# Reading a minibinder's interface with a bacterial oxidoreductase

A lone tryptophan sits in a loop at this binding site, alongside short strands and an alanine-rich helix. The target is a bacterial SDR family oxidoreductase, possibly just one domain, and the binder is a 94-residue miniprotein. Every structure and effect described here is a model's prediction, untested by experiment.

Target: MWPESNIRVNSICPGYIYTSAFVNSCNDLGLDEEKENARASAMHLLGRQGRPEEVAAAVAFLASDESSFMTGSDLVVDGGYLAR

Starting binder: PPPVLIRLLDDSADVAVRIPPRRDRGRDIADVELLVDGRPLLQLLLSFRGGLLRVRVSNRRPVRRRRLVVAAFLAAADAAGRPDPREVPVPPPQ

Predicted structure:
């Protein structure tokens, strides 16, 4: 049953995001978190990993009326990762 | 496993988070619904593709309370980032 409206579906393509998953992976593999962050950061034009809050902002945009004409799209929020 | 419900900023908003079992998690790390007054408004699917996190956002109606969406995503990202100690996580690319 579909009483209310059209469904919009979009995806966000982040670069590397500095999350607890990143930290936990470093710990599990015995990797130096600071060095791995530096390596990941260098892969982005902005010179850093993104923050979870920066991805959350894009999610909020896609959930809002401001993106009402978007569906089936990929929104790139990656600090320039793909441009390198 | 049944979803974990996380109470957000007020009593009317919940996030239902499902973390698939390990053998079902090859591509997905969280399936998340934001509910207001028991009604699902937004679904997020967090997945790991080609070494990068991807987020699929599905919504039936606009969600105007931006803070709820932000809180839902942050709760989902935190839940997905807590590995089972008995599992070997997939390492980050490079």
């Amino acid at each position: 049953m579909w009483p209310e409206s059209n469904i919009r579906v979009n995806s966000i393509c982040p670069g590397y995001i500095y999350t607890s998953a990143f930290v936990n992976s470093c710990n599990d593999l015995g990797l130096d978190e600071e060095k791995e962050n530096a390596r990941a950061s260098a892969m982005h034009l902005l010179g850093r990993q993104g923050r979870p809050e920066e991805v959350a902002a894009a999610v909020a945009f896609l959930a809002s009326d401001e993106s009402s004409f978007m569906t089936g799209s990929d929104l790139v929020v990656d600090g320039g990762y793909l441009a390198r | 496993p049944p979803p974990v419900l996380i109470r957000l900023l007020d009593d009317s908003a919940d996030v239902a988070v499902r973390i698939p079992p390990r053998r079902d998690r090859g591509r997905d790390i969280a399936d998340v619904e934001l509910l207001v007054d028991g009604r699902p408004l937004l679904q997020l699917l967090l997945s790991f593709r080609g070494g990068l996190l991807r987020v699929r956002v599905s919504n039936r109606r606009p969600v105007r309370r931006r803070r709820l969406v932000v809180a839902a995503f942050l709760a989902a990202a935190d839940a997905a980032g807590r590995p089972d100690p008995r599992e070997v996580p997939v390492p980050p690319p490079q």

Each trial mutates the current lead, initially the starting binder, and is compared with it.

## Trial 1: Pro89Arg + Pro93Asn

Problem: What happens when two prolines in the binder's tail become polar?

Solution: Predicted binding is essentially unchanged, so the lead stays. Position 89 has no stable contact either way, and Pro93 only grazed target Tyr16. Elsewhere, binder Asp78 gains a hydrogen bond to target Ser20.

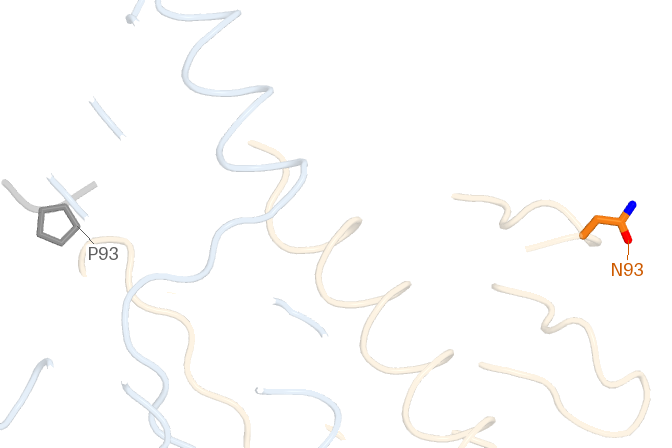
Pro93Asn, with no target residue near enough to draw; close-ups show old side chains gray, new ones orange and target residues blue. In every panel, a dashed line is a polar contact in that particular model; the description keeps to bonds found in a majority of the models.

## Trial 2: Asn59Arg

Problem: How does arginine fare in the binder's fifth strand?

Solution: It is predicted to destabilize the complex greatly, and the pose becomes uncertain. Asn59 made a backbone hydrogen bond with target Arg8. Arginine could too, so its bulk or charge is the likelier obstacle.

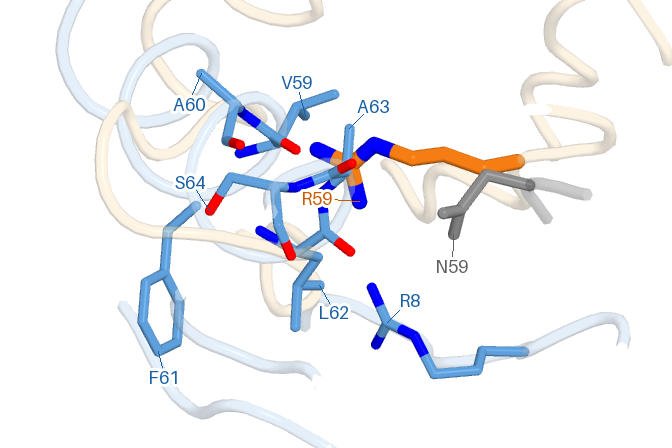
Asn59Arg, overlaid on the earlier pose, near target Arg8, Leu62 and Ala63.

## Trial 3: Val57Tyr + Arg61Met

Problem: What follows from tyrosine in that strand and methionine in the next loop?

Solution: Predicted affinity decreases sharply, with no reliable placement. Val57 paired with target Asn10's backbone and nestled against target Val59 and Leu62, while Arg61 only brushed target Ala63. Tyrosine may crowd this spot, though neither mutation is isolated.

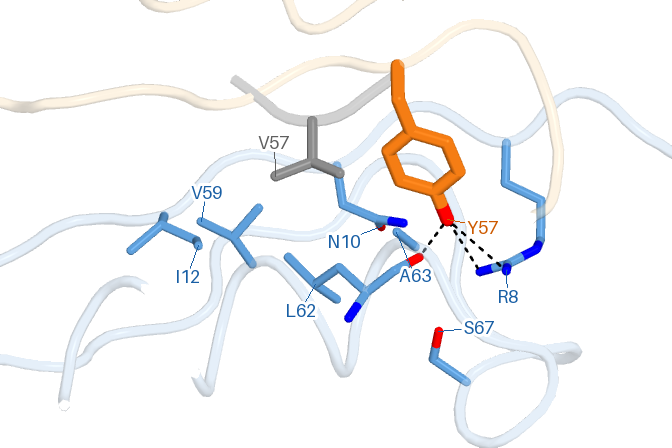
Val57Tyr beside target Asn10, Val59 and Leu62.

## Trial 4: Val55Ala + Asn59Phe

Problem: What if one fifth-strand residue shrinks and another grows?

Solution: The predicted effect is strongly negative, and the geometry is doubtful. The original residues made backbone bonds with target Ile12 and Arg8, respectively. Alanine favors strands less than valine, and phenylalanine is bulky; either could disturb the pairing.

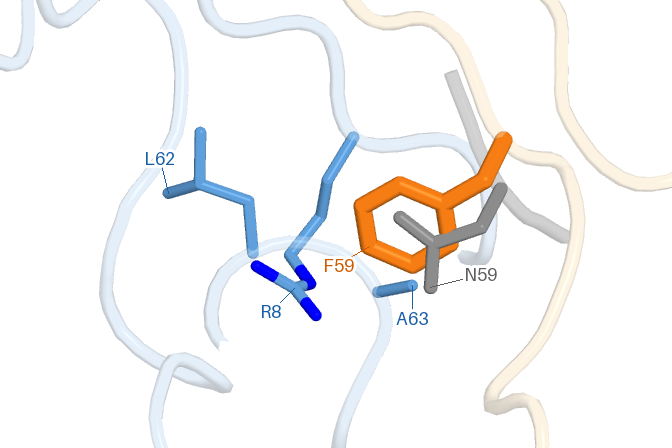
Asn59Phe near target Arg8, Leu62 and Ala63.

## Trial 5: Leu52Phe + Arg60Pro

Problem: How do phenylalanine in the fifth strand and proline just beyond it perform?

Solution: Predicted binding is greatly reduced. Leu52 lay against target Gly15, Tyr16 and Tyr81, whereas phenylalanine merely skims target Pro14. Proline gives up Arg60's contact with target Trp2, and binder Val69 leaves target Ala63. The lost packing plausibly matters, but cannot be apportioned.

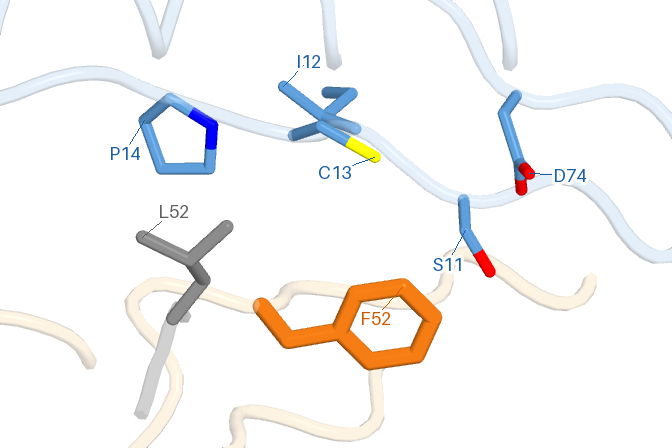
Leu52Phe near target Ile12, Cys13 and Pro14.

## Trial 6: Leu44Asn + Val55Ala

Problem: What comes of changing hydrophobic residues in the binder's fourth and fifth strands?

Solution: The pair is predicted to destabilize the complex severely, leaving no trustworthy pose. Leu44 covered target Val59, a job that polar asparagine probably does poorly. Val55Ala could again contribute by loosening the pairing with target Ile12.

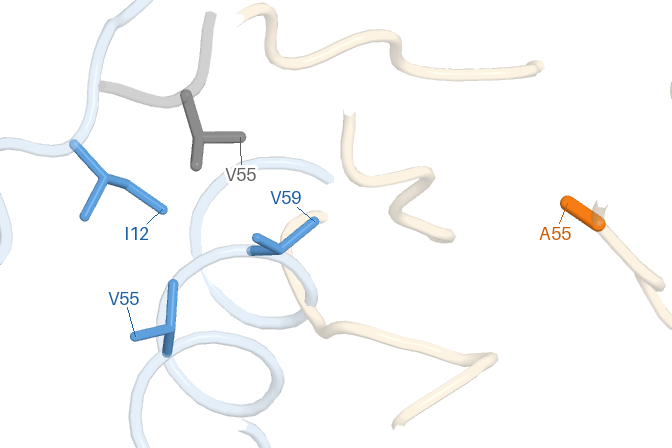
Val55Ala, overlaid on the earlier pose, near target Ile12, Val55 and Val59.

## Trial 7: Arg25Asp + Val70Glu

Problem: What do acidic residues do in a binder loop and its helix?

Solution: Predicted affinity increases, and this becomes the current lead. Position 25 makes no lasting contact either way. Val70 touched target Ala56, and glutamate reaches Ala57 too, perhaps through its longer carbon stem.

Binder Arg66 also gains a hydrogen bond to target Ser64, while binder Arg54 and Asn59 meet target Cys13 and Ala63, respectively. Neither mutation can take sole credit.

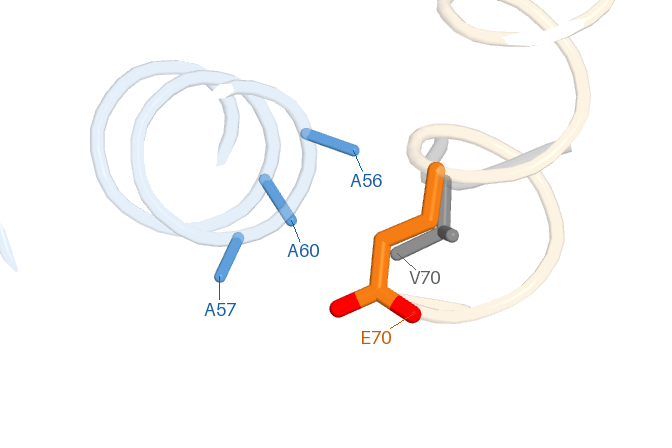
Val70Glu beside target Ala56, Ala57 and Ala60.

## Trial 8: Pro91Glu

Problem: What does glutamate do in the binder's tail?

Solution: Predicted binding is about the same, and the lead stands. Pro91 rested against target Tyr16, Ala40 and Met43, with a backbone hydrogen bond to Arg39. Glutamate keeps none of these, and neighboring tail contacts go too, while binder Gly50 gains a bond to target Tyr16. The tail's grip appears dispensable.

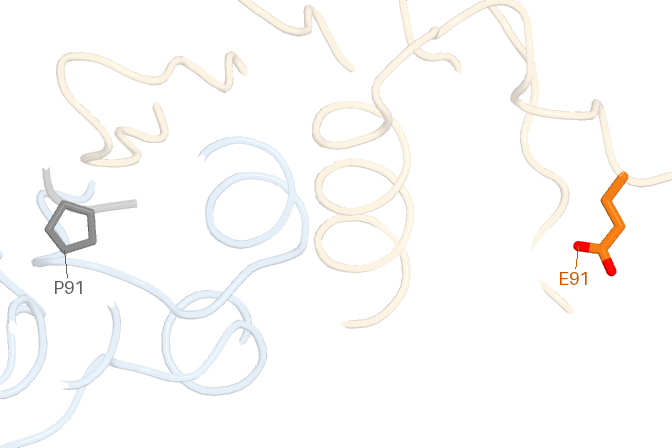
Pro91Glu, with no target residue near enough to draw.

## Trial 9: Ser58Pro + Pro62Leu

Problem: What if the fifth strand gains a proline and the following loop loses one?

Solution: The predicted effect is heavily negative, with the binder's position unresolved. Ser58 grazed target Arg8 and Val9, and Pro62 leaned on target Asp65. Proline lacks an amide hydrogen and may distort the strand, while leucine may relax the loop.

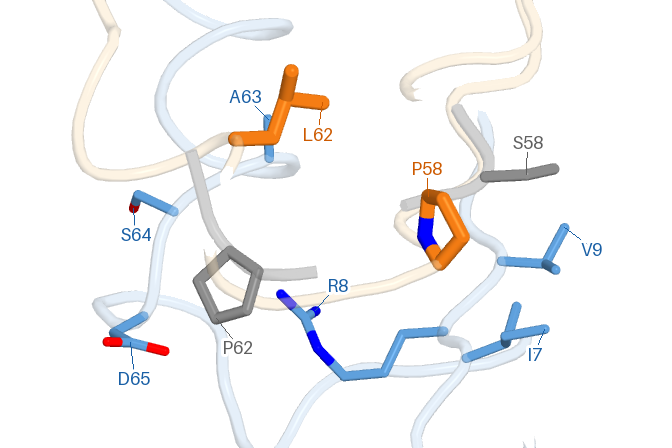
Ser58Pro + Pro62Leu, overlaid on the earlier pose, near target Arg8, Val9 and Asp65.

## Trial 10: Phe73Leu

Problem: How does leucine compare with an aromatic ring in the binder's helix?

Solution: Predicted binding is reduced. Phe73 spanned target Val55, Ala56 and Val59, but leucine misses Val59, and binder Arg66's bond to target Ser64 disappears. This nonpolar patch seems to need the ring's reach.

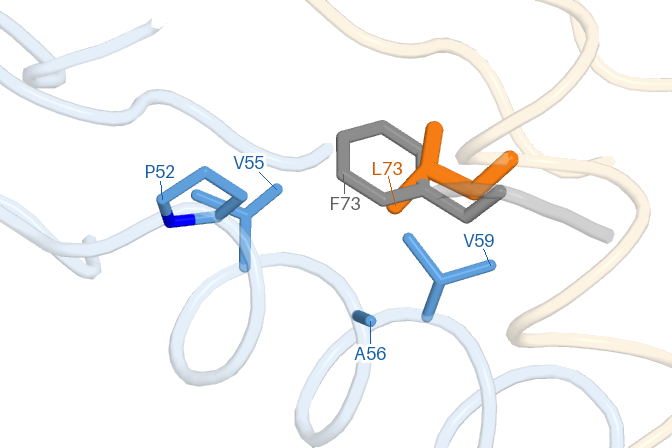
Phe73Leu facing target Val55, Ala56 and Val59.

## Trial 11: Asp28Arg

Problem: What does reversing a charge in the binder's third strand do?

Solution: It is predicted to stabilize the complex and is carried forward in the new lead. Neither side chain contacts the target consistently. Binder Val57 gains target Ala63 and binder Arg60 gains target Ile7, while contacts with target Cys13, Pro14 and Asn24 lapse. These shifts do not clearly explain the gain.

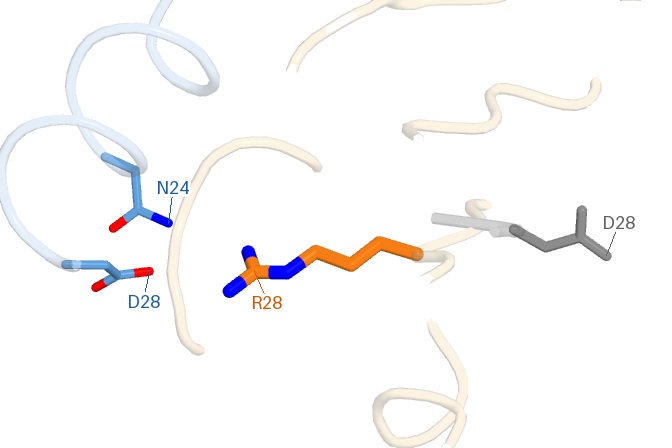
Binder Asp28Arg near target Asn24 and Asp28.

## Trial 12: Gln43Arg

Problem: What about a positive charge in the fourth strand?

Solution: The predicted effect is neutral, and the lead is retained. Neither residue engages the target steadily, and binder Val57's lost contact with target Ala63 costs little.

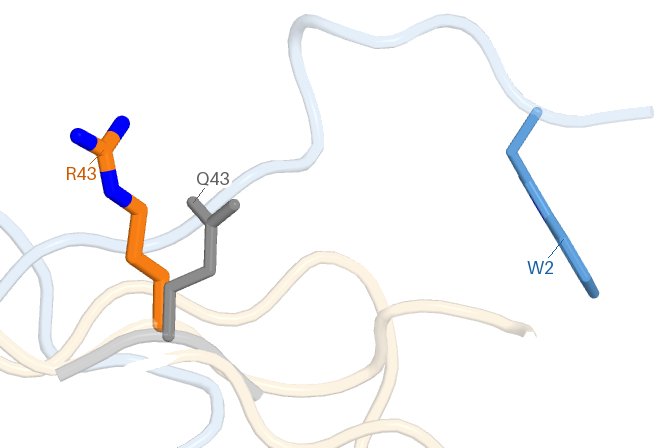
Gln43Arg near target Trp2.

## Trial 13: Phe48Asp + Gly50Leu

Problem: How do aspartate in the fourth strand and leucine in the adjoining loop fare?

Solution: Predicted affinity decreases steeply. Neither original residue held the target, and the replacements only brush target Ala21 and Tyr16, respectively. Binder Val57 loses target Ala63, but that was harmless in the previous trial. The contacts leave this unexplained; the binder's own fold may suffer.

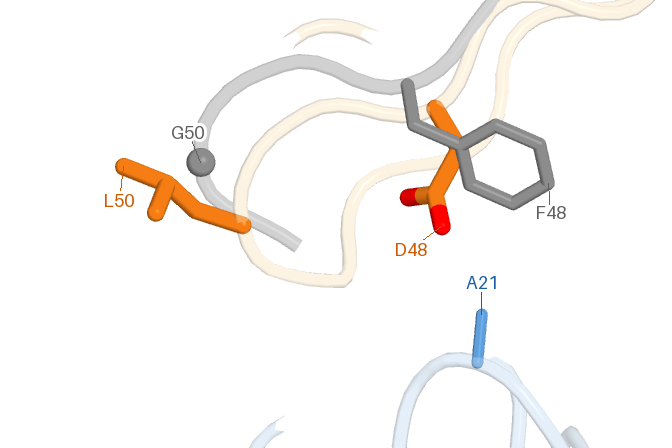
Phe48Asp + Gly50Leu near target Ala21.

## Trial 14: Arg60Glu

Problem: What does a charge reversal just after the fifth strand do?

Solution: Predicted binding is roughly unchanged, so the lead remains. Arginine lay against target Trp2 and Ile7. Glutamate keeps Ile7 and trades Trp2 for a hydrogen bond and packing with target Ser5, so positive charge seems unnecessary here.

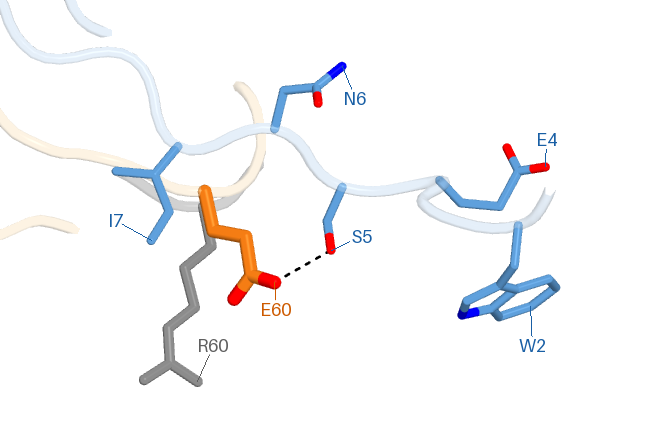
Arg60Glu near target Trp2, Ser5 and Ile7.

## Trial 15: Arg60Pro + Ala77Leu

Problem: What happens when proline at 60 accompanies a larger helix residue?

Solution: Predicted affinity holds about level, and neither mutation is kept. Proline retains target Trp2 but loses Ile7. Ala77 skimmed target Ser20, whereas leucine settles against target Thr19. This tolerance of proline casts suspicion on Leu52Phe in trial 5, although the backgrounds differ.

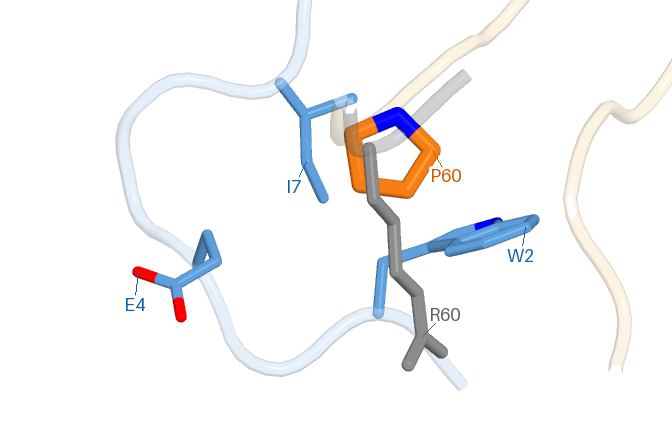
Arg60Pro near target Trp2, Glu4 and Ile7.

## Trial 16: Arg54Trp

Problem: How does tryptophan compare with arginine in the fifth strand?

Solution: The predicted effect is negligible, leaving the lead in place. Arg54 touched target Ser11 and formed a salt bridge with target Asp74. Tryptophan only grazes target Ser11, Ile12 and Pro14, so the bridge appears optional.

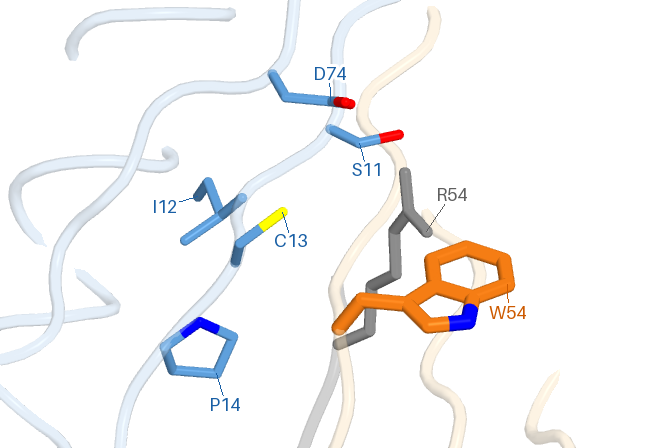
Arg54Trp near target Ser11, Pro14 and Asp74.

## Trial 17: Val57Tyr + Arg60His

Problem: What does tyrosine at 57 do alongside histidine at 60?

Solution: Predicted binding is sharply reduced. Tyrosine keeps the backbone pairing with target Asn10 and adds hydrogen bonds to target Arg8, Asn10 and Leu62, but loses target Val59. Histidine keeps only target Ile7.

Binder Leu42 and Leu44 lose target Ala63 and Val59, and binder Asn59 unpairs from target Arg8. The ring may wedge the surfaces apart, consistent with trial 3, though it is never tried alone.

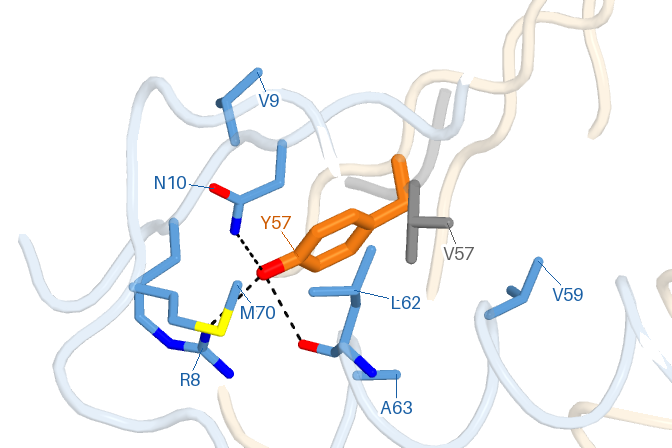
Val57Tyr among target Arg8, Asn10, Val59 and Leu62.

## The resulting design

The best design carries Arg25Asp + Asp28Arg + Val70Glu. Its predicted binding is greatly improved over the start, and its interface is modelled with confidence.

Final binder: PPPVLIRLLDDSADVAVRIPPRRDDGRRIADVELLVDGRPLLQLLLSFRGGLLRVRVSNRRPVRRRRLVEAAFLAAADAAGRPDPREVPVPPPQ

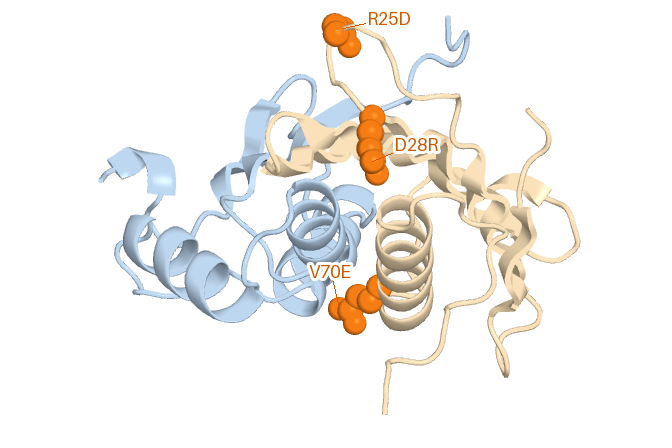
The final complex, with the target pale blue, the binder pale orange and side chains that differ from the start as orange spheres.

## What this target wants

The predictions favor a binder strand whose Val55, Val57 and Asn59 pair backbones with target Ile12, Asn10 and Arg8. Compact side chains suit these positions, with strand-forming valines at 55 and 57.

They also favor nonpolar cover for the target helix around Ala56, Val59 and Ala63, supplied by binder Leu42, Leu44, Val69, Leu74 and an aromatic Phe73. Binder Glu70 extends that cover, while Asp25 and Arg28 accompany predicted gains without steady contacts. Binder positions 43, 54, 60 and the tail appear permissive.

The models disfavor bulk at binder position 59 and a smaller residue at 73. On evidence from paired mutations, they also argue against tyrosine at 57, alanine at 55, a polar residue at 44, proline within the pairing strand, and remodelling positions 48 to 52.